Mutations in a nanobody designed against RusA

The target is the crossover junction endodeoxyribonuclease RusA from Alphaproteobacteria.

Target sequence: MVARMITVDLPFPPSVNNLFRNAQKGRVKTERYAEWANVAGWMLKSQKPGRVEGKFALALVVQRKDNRKRDIGNLLKAVEDLLVEHGVIQDDSLAERIHIAWGEAPEGCRVTVGAVS

Starting nanobody, numbered sequentially along the chain: QVQLVESGGGSVQAGGSLRLSCAASGQNFIIDLMGWFRQAPGKEREGVAALWYSTGRTYYADSVKGRFTVSLDNAKNTVYLQMNSLKPEDTALYYCAAYALDLDDPDDPDGPFYWGQGTQVTVSA

A model of the two together, with the target as the first chain:
Amino acid sequence: MVARMITVDLPFPPSVNNLFRNAQKGRVKTERYAEWANVAGWMLKSQKPGRVEGKFALALVVQRKDNRKRDIGNLLKAVEDLLVEHGVIQDDSLAERIHIAWGEAPEGCRVTVGAVS
Amino acid sequence: QVQLVESGGGSVQAGGSLRLSCAASGQNFIIDLMGWFRQAPGKEREGVAALWYSTGRTYYADSVKGRFTVSLDNAKNTVYLQMNSLKPEDTALYYCAAYALDLDDPDDPDGPFYWGQGTQVTVSA
């Protein structure tokens, strides 16, 4: 279903630094990333989000897990790729605005995607 | 580290019930999510039911809605799966899973998924 705005909750995403590792055949997904994508994909589908067509704005609110240092900017890639894989957005190049913040997302992270006309 | 111990599998006639348990143990960890996945012979592992620790929100596969119930005993760090109206199609190896953060591992701040060894459920026609 095409929607103007979609909000979903996903498990805390892996950092972009932990998505791939070097292997004999080039870069491959880490086990951690593959497992996260599998479970998060199932949860995404279970929320029946629909899709946003065309250009979009994206907001990502991430729950702090503890006091460890984390680069919040590194938490976007896995989420965007998941949304593309499941057809919630067509392509991450259609993003017109992205906001990422620490905040209240007790189920890991909360992603809101809205159509930009 | 988190260790998961499953129990409650077995054989049952179609229409019967079983209850699975999974206890999480270890030191200095935070669990975000616990749930159940299953794998039948020749098929890929699929999600069955899961529950968020923080909110109590539950997720179910469409094929089990209305028949299976996931629940949590926070005091024991134990998740349960009550399986009613079982069908031969429910036959599979059932795995408990937890999305958890090991507070003693400084090199892995995102936390991995932890898995149990699996418990077999067999439903006869």

All structures and changes in binding described here are computed predictions, not measurements.

Trial 1. Binding is evaluated for Arg57→Thr in the binder's CDR2, which is predicted to hurt it. Arginine forms salt bridges with target Asp9 and Glu107, whereas threonine keeps only a hydrogen bond to Glu107. This acidic pair appears to favor a long, positively charged partner. The starting design remains the running best.

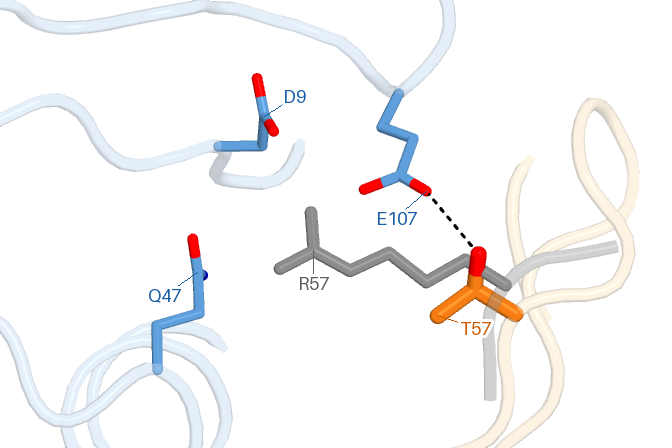
Arg57→Thr near target Asp9, Gln47 and Glu107, with the old side chain in gray, the new one in orange and target residues in blue. Dashes in these pictures mark polar contacts in a single prediction; the text follows the consensus of the predictions, so the two can differ.

Trial 2. The variant with Leu33→Tyr in CDR1 and Tyr99→Val and Pro112→Gly in CDR3 is predicted to engage the target less strongly than the running best. Position 33 shifts from target Met43 to Val39. Val99 loses tyrosine's packing against target Pro11, Phe12 and Trp36 and its hydrogen bond to the Phe12 backbone, while Gly112 gives up a marginal contact with target Arg32. All three are discarded, their separate effects unresolved.

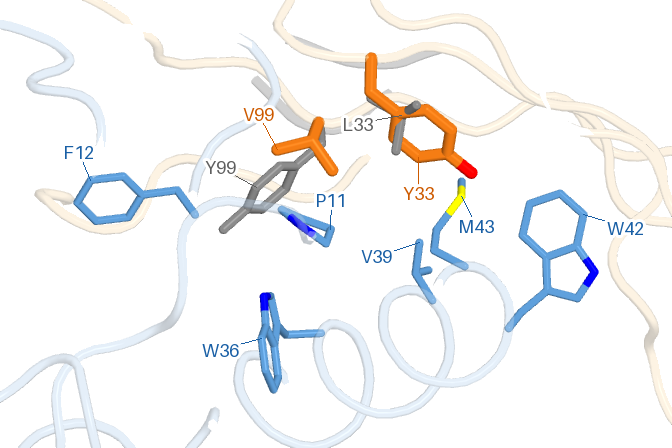
Leu33→Tyr and Tyr99→Val with target Pro11, Phe12, Trp36, Val39, Trp42 and Met43.

Trial 3. The predicted effect of Asp32→Leu and Leu33→Ile in CDR1, with Asp108→Tyr in CDR3, is a large reduction in binding. The variant cannot be placed reliably on the target, so its contacts are unknown. Removing Asp108's salt bridge with target Arg32 may contribute, but that mutation is not isolated. None is kept.

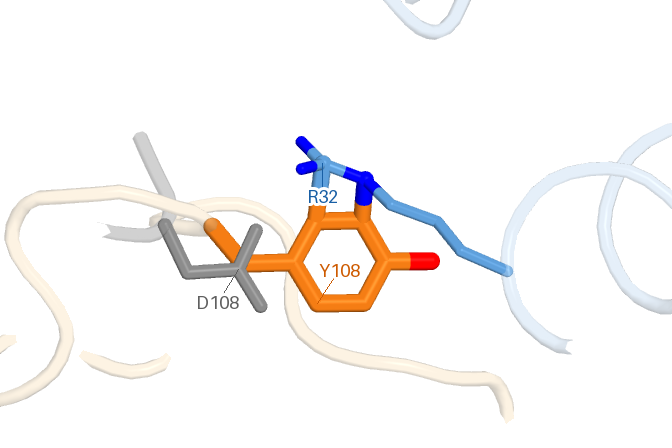
Asp108→Tyr beside target Arg32.

Trial 4. Leu101→Asp, Pro106→Trp and Pro109→Glu, all in CDR3, together hurt predicted binding. Asp101 still packs against target Lys65 and gains a salt bridge with Arg68, but sits near the like charge of Asp66. Trp106 rests on target Arg68, while Glu109 loses proline's backbone hydrogen bond to Arg70. Binder Asp102 and Asp110 also lose contacts, suggesting a less well seated loop. The set is dropped.

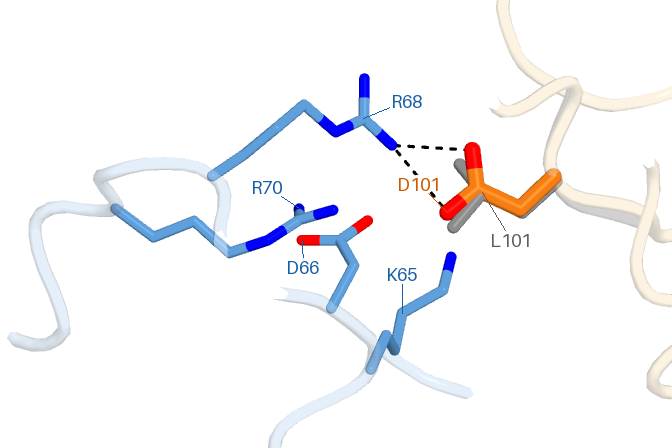
Leu101→Asp among target Lys65, Asp66, Arg68 and Arg70.

Trial 5. The variant carrying Tyr99→Val alone is expected to bind far less strongly than the running best, and no dependable binding arrangement emerges. Valine has neither the reach to cover target Pro11, Phe12 and Trp36 nor a side-chain group that can hydrogen-bond to the Phe12 backbone, which plausibly accounts for the loss. Why it fares better alongside the other mutations of trial 2 is unclear. Tyr99 stays.

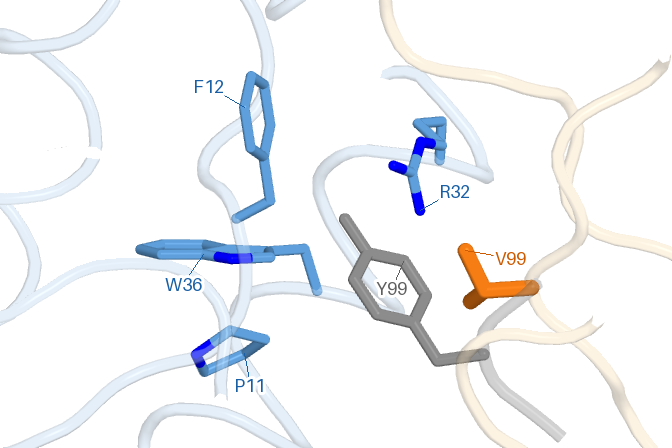
Tyr99→Val with target Pro11, Phe12, Arg32 and Trp36.

Trial 6. The effect of Gly111→Phe in CDR3, judged against the running best, is a predicted improvement. Glycine only grazes target Arg32 and Lys65, whereas the new ring packs against Phe12 and Lys65. Filling this space with a nonpolar group apparently outweighs the contacts with target Lys65 that binder Leu101 and Asp110 lose. This variant becomes the running best.

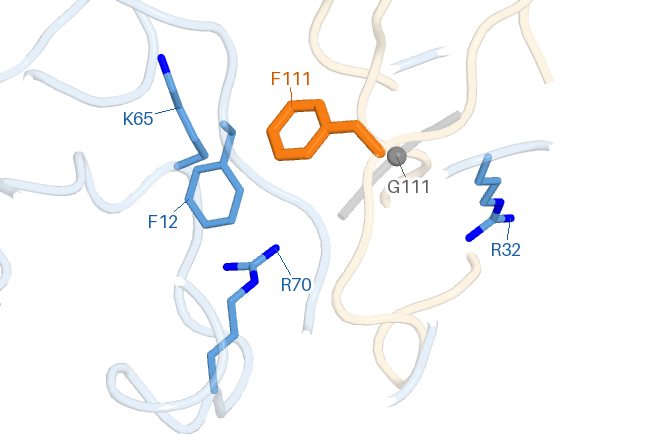
Gly111→Phe with target Phe12, Arg32, Lys65 and Arg70.

Trial 7. Binding is evaluated for Leu33→Val, which is predicted to help. Valine keeps the contact with target Met43 and adds Pro11. Nearby, binder Asp32 gains a hydrogen bond to the target's Phe12 backbone, and binder Trp52 gains packing against Asp9 and Gly108. In this setting the shorter side chain may let its neighbors settle closer. Val33 is carried forward.

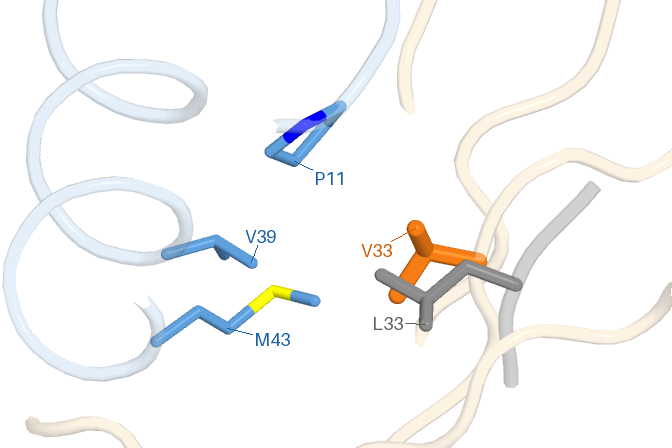
Leu33→Val with target Pro11, Val39 and Met43.

Trial 8. The Leu101→Gln variant is modelled as engaging the target less strongly than the running best. Leucine, which now packs against target Asp66 and Arg68, gives way to a single hydrogen bond with Asp66. Several contacts gained in trial 7 also disappear, although others form elsewhere. Nonpolar packing seems more useful here than the polar bond, and Leu101 is retained.

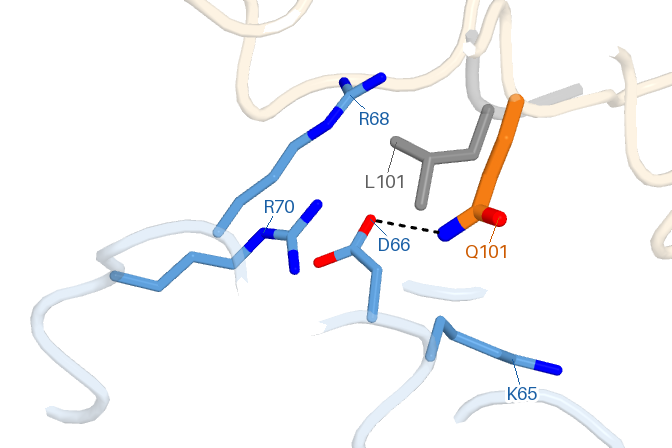
Leu101→Gln among target Lys65, Asp66, Arg68 and Arg70.

Trial 9. The computed effect of Leu101→Arg, Pro109→Ala and Phe113→Leu in CDR3 is a large reduction in binding. Arg101 moves from target Asp66 and Arg68 to Lys65, bringing positive charge to an already basic loop. Ala109 keeps the backbone hydrogen bond to target Arg70 and adds one to Lys65. Leu113 holds target Glu35 and Val39 but loses Trp36. The cost cannot be assigned to one mutation, and all are discarded.

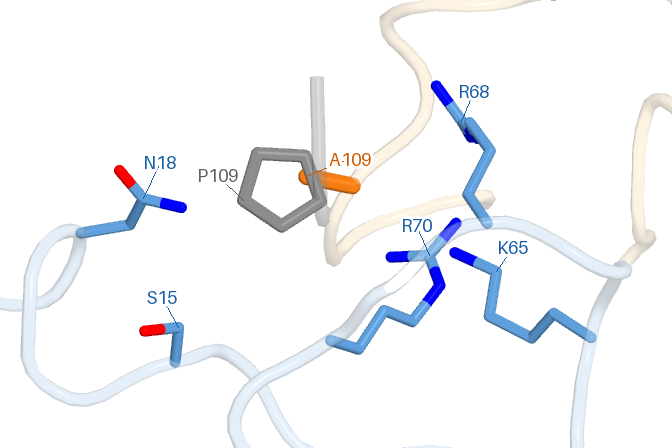
Pro109→Ala with target Ser15, Asn18, Lys65, Arg68 and Arg70.

Trial 10. Asp32→Asn, Pro109→Asp and Pro112→Gln together help predicted binding. Asn32 gives up a salt bridge with target Lys65 but keeps the hydrogen bond to the Phe12 backbone, adds one to the Glu107 backbone and packs against Pro11. Asp109 retains the backbone bond to target Arg70, adding a salt bridge with it and packing against Arg68. Gln112, like proline, rests on target Arg32. Both the hydrogen-donating amide at 32 and the charge pairing at 109 may contribute. All three enter the running best.

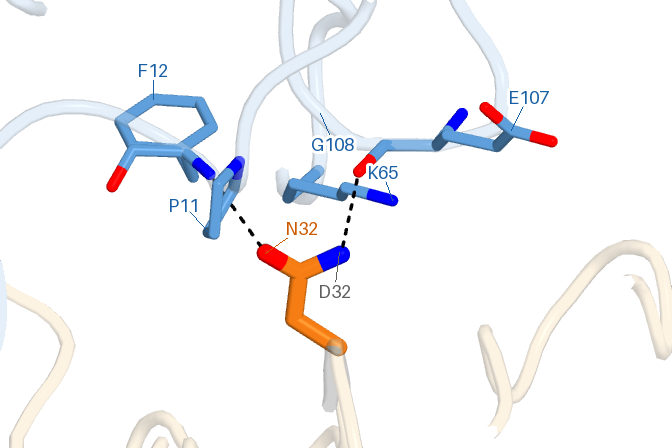
Asp32→Asn with target Pro11, Phe12, Lys65, Glu107 and Gly108.

Trial 11. The variant with Asn32→His, Tyr59→Trp in CDR2 and Phe113→Arg is predicted to bind far less strongly than the running best. His32 reproduces asparagine's contacts, but Trp59 trades target Ser46 and Gln47 for Trp42. Arg113 contacts target Glu35 while abandoning Trp36 and Val39, and binder Val33 and Phe37 also lose packing. Poorer coverage of the target's hydrophobic helix face is a likely cause. The set is dropped.

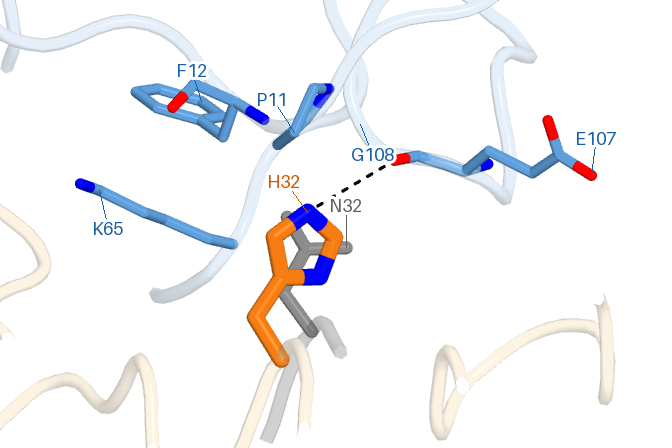
Asn32→His with target Pro11, Phe12, Lys65, Glu107 and Gly108.

Trial 12. The predicted effect of Asp102→Asn in CDR3 is neutral. Both residues hydrogen-bond to target Arg68 through their own backbone, so the side-chain charge appears to matter little. The running best keeps Asp102.

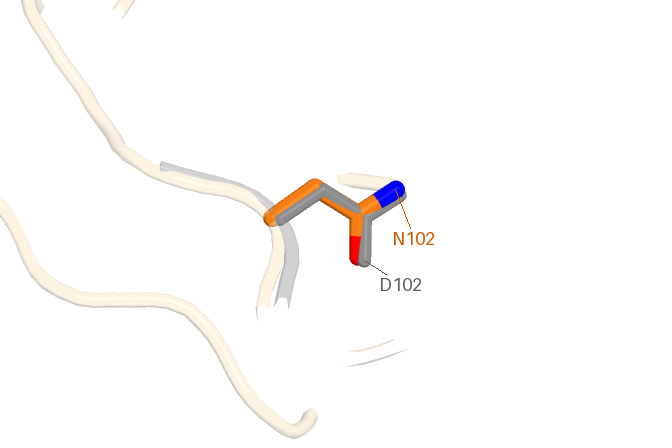
Asp102→Asn, with no target residue close enough to be drawn.

Trial 13. Binding is evaluated for Arg57→Lys with Leu101→Phe and Leu103→Thr in CDR3, which together are predicted neither to help nor to hurt. Lys57 stays positive but only brushes target Asp9 and Glu107. Phe101 packs against target Lys65, where leucine now has only marginal contacts nearby. Thr103 loses packing on target Asp66 and a backbone bond to Arg68. The contacts do not readily explain why these losses cost so little. The running best is unchanged.

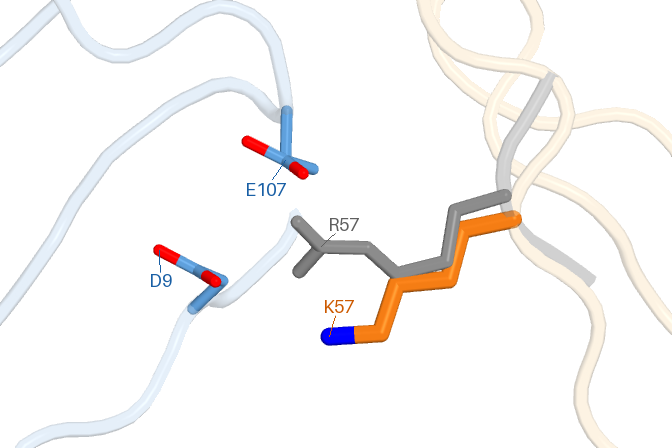
Arg57→Lys beside target Asp9 and Glu107.

Trial 14. The variant with Val33→Leu, Trp52→Tyr in CDR2 and Asp109→Glu is expected to engage the target more strongly than the running best. Leu33 keeps valine's contacts with target Pro11 and Met43. Tyr52 exchanges target Asp9 and Leu10 for Pro11 while holding Met43 and Glu107. Glu109 loses the salt bridge with target Arg70, but packs against it, keeps the backbone bond and hydrogen-bonds to Ser15. Binder Ser54 and Tyr59 also regain contacts. Leucine's return and Glu109's lack of contacts in trial 4 suggest that the fit depends on surrounding residues. All three are carried forward.

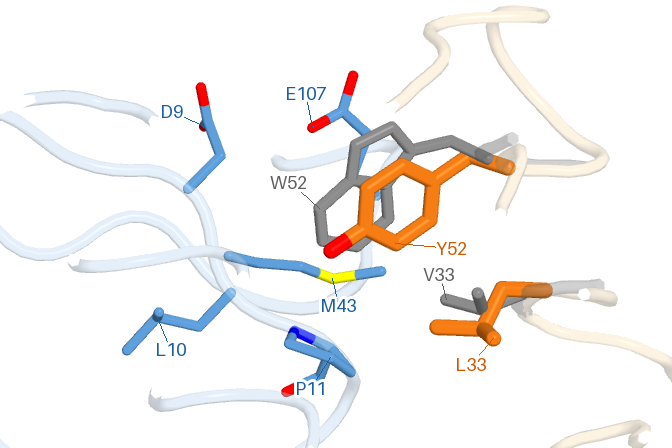
Trp52→Tyr and Val33→Leu with target Asp9, Leu10, Pro11, Met43 and Glu107.

Trial 15. The effect of Tyr99→Arg, judged against the running best, is a large reduction in predicted binding. Arginine preserves the hydrogen bond to the target's Phe12 backbone but loses the packing against Pro11, Phe12 and Trp36. Binder Asn32 also loses both of its hydrogen bonds. Taken with the valine result, this suggests that the site needs the aromatic ring. Tyr99 stays.

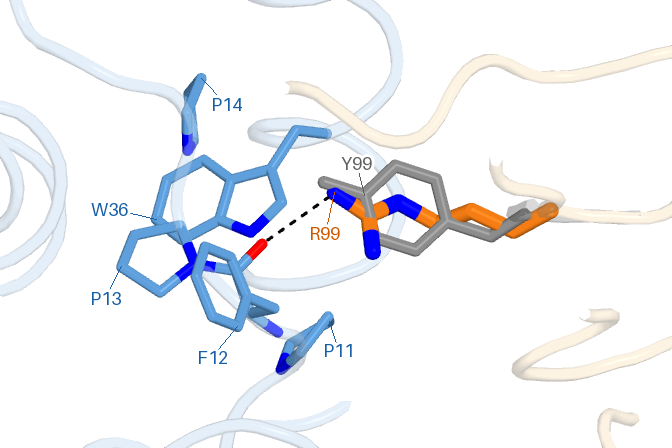
Tyr99→Arg with target Pro11, Phe12, Pro13, Pro14 and Trp36.

Trial 16. Leu33→Gln, Tyr59→Arg and Phe113→Asn together greatly hurt predicted binding. Gln33 still touches target Pro11 and Met43, but places a polar amide against them. Arg59 gains a salt bridge with target Glu107 while losing Trp42, Ser46 and the hydrogen bond to Gln47, and Asn113 loses target Val39. The new charge pair probably cannot make up for weaker hydrophobic packing. None is kept.

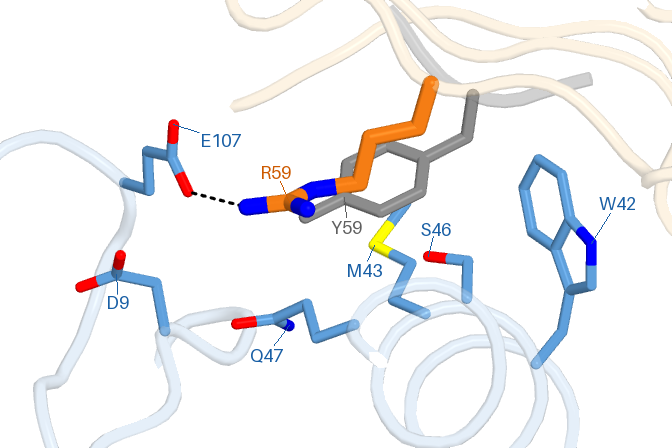
Tyr59→Arg with target Asp9, Trp42, Met43, Ser46, Gln47 and Glu107.

The best design overall comes from trial 14. It carries Asp32→Asn, Trp52→Tyr, Pro109→Glu, Gly111→Phe and Pro112→Gln, has a confidently modelled interface, and is predicted to bind far better than the starting design.

Final sequence: QVQLVESGGGSVQAGGSLRLSCAASGQNFIINLMGWFRQAPGKEREGVAALYYSTGRTYYADSVKGRFTVSLDNAKNTVYLQMNSLKPEDTALYYCAAYALDLDDPDDEDFQFYWGQGTQVTVSA

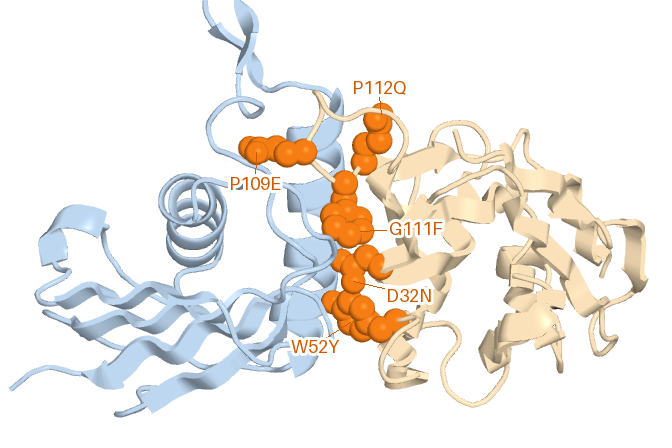
The final complex, with the target in pale blue, the binder in pale orange and side chains that differ from the start as orange spheres.

The predictions favor aromatic residues around target Pro11, Phe12 and Trp36, with the clearest evidence for binder Tyr99 and Phe111. Along the target helix bearing Val39, Trp42 and Met43, they favor nonpolar cover from leucine or valine at 33, framework Phe37, Tyr52, Tyr59 and Phe113. Support for these aromatics is less direct, since Phe37 is never varied and the others change only in combinations.

Around this core, the favored designs match the target's polar groups. Binder Arg57 pairs with Asp9 and Glu107, and Asn32 bonds to exposed target backbone. Acidic residues at binder positions 108 to 110 meet target Arg32, Arg70, Ser15 and Asn18, while the CDR3 backbone holds Arg68 and Arg70. The predictions argue against replacing the ring at 99 with a small or charged side chain, putting a short neutral residue at 57, or making 101 polar. Combinations that replace Phe113 also fare badly, even when they add hydrogen bonds or salt bridges.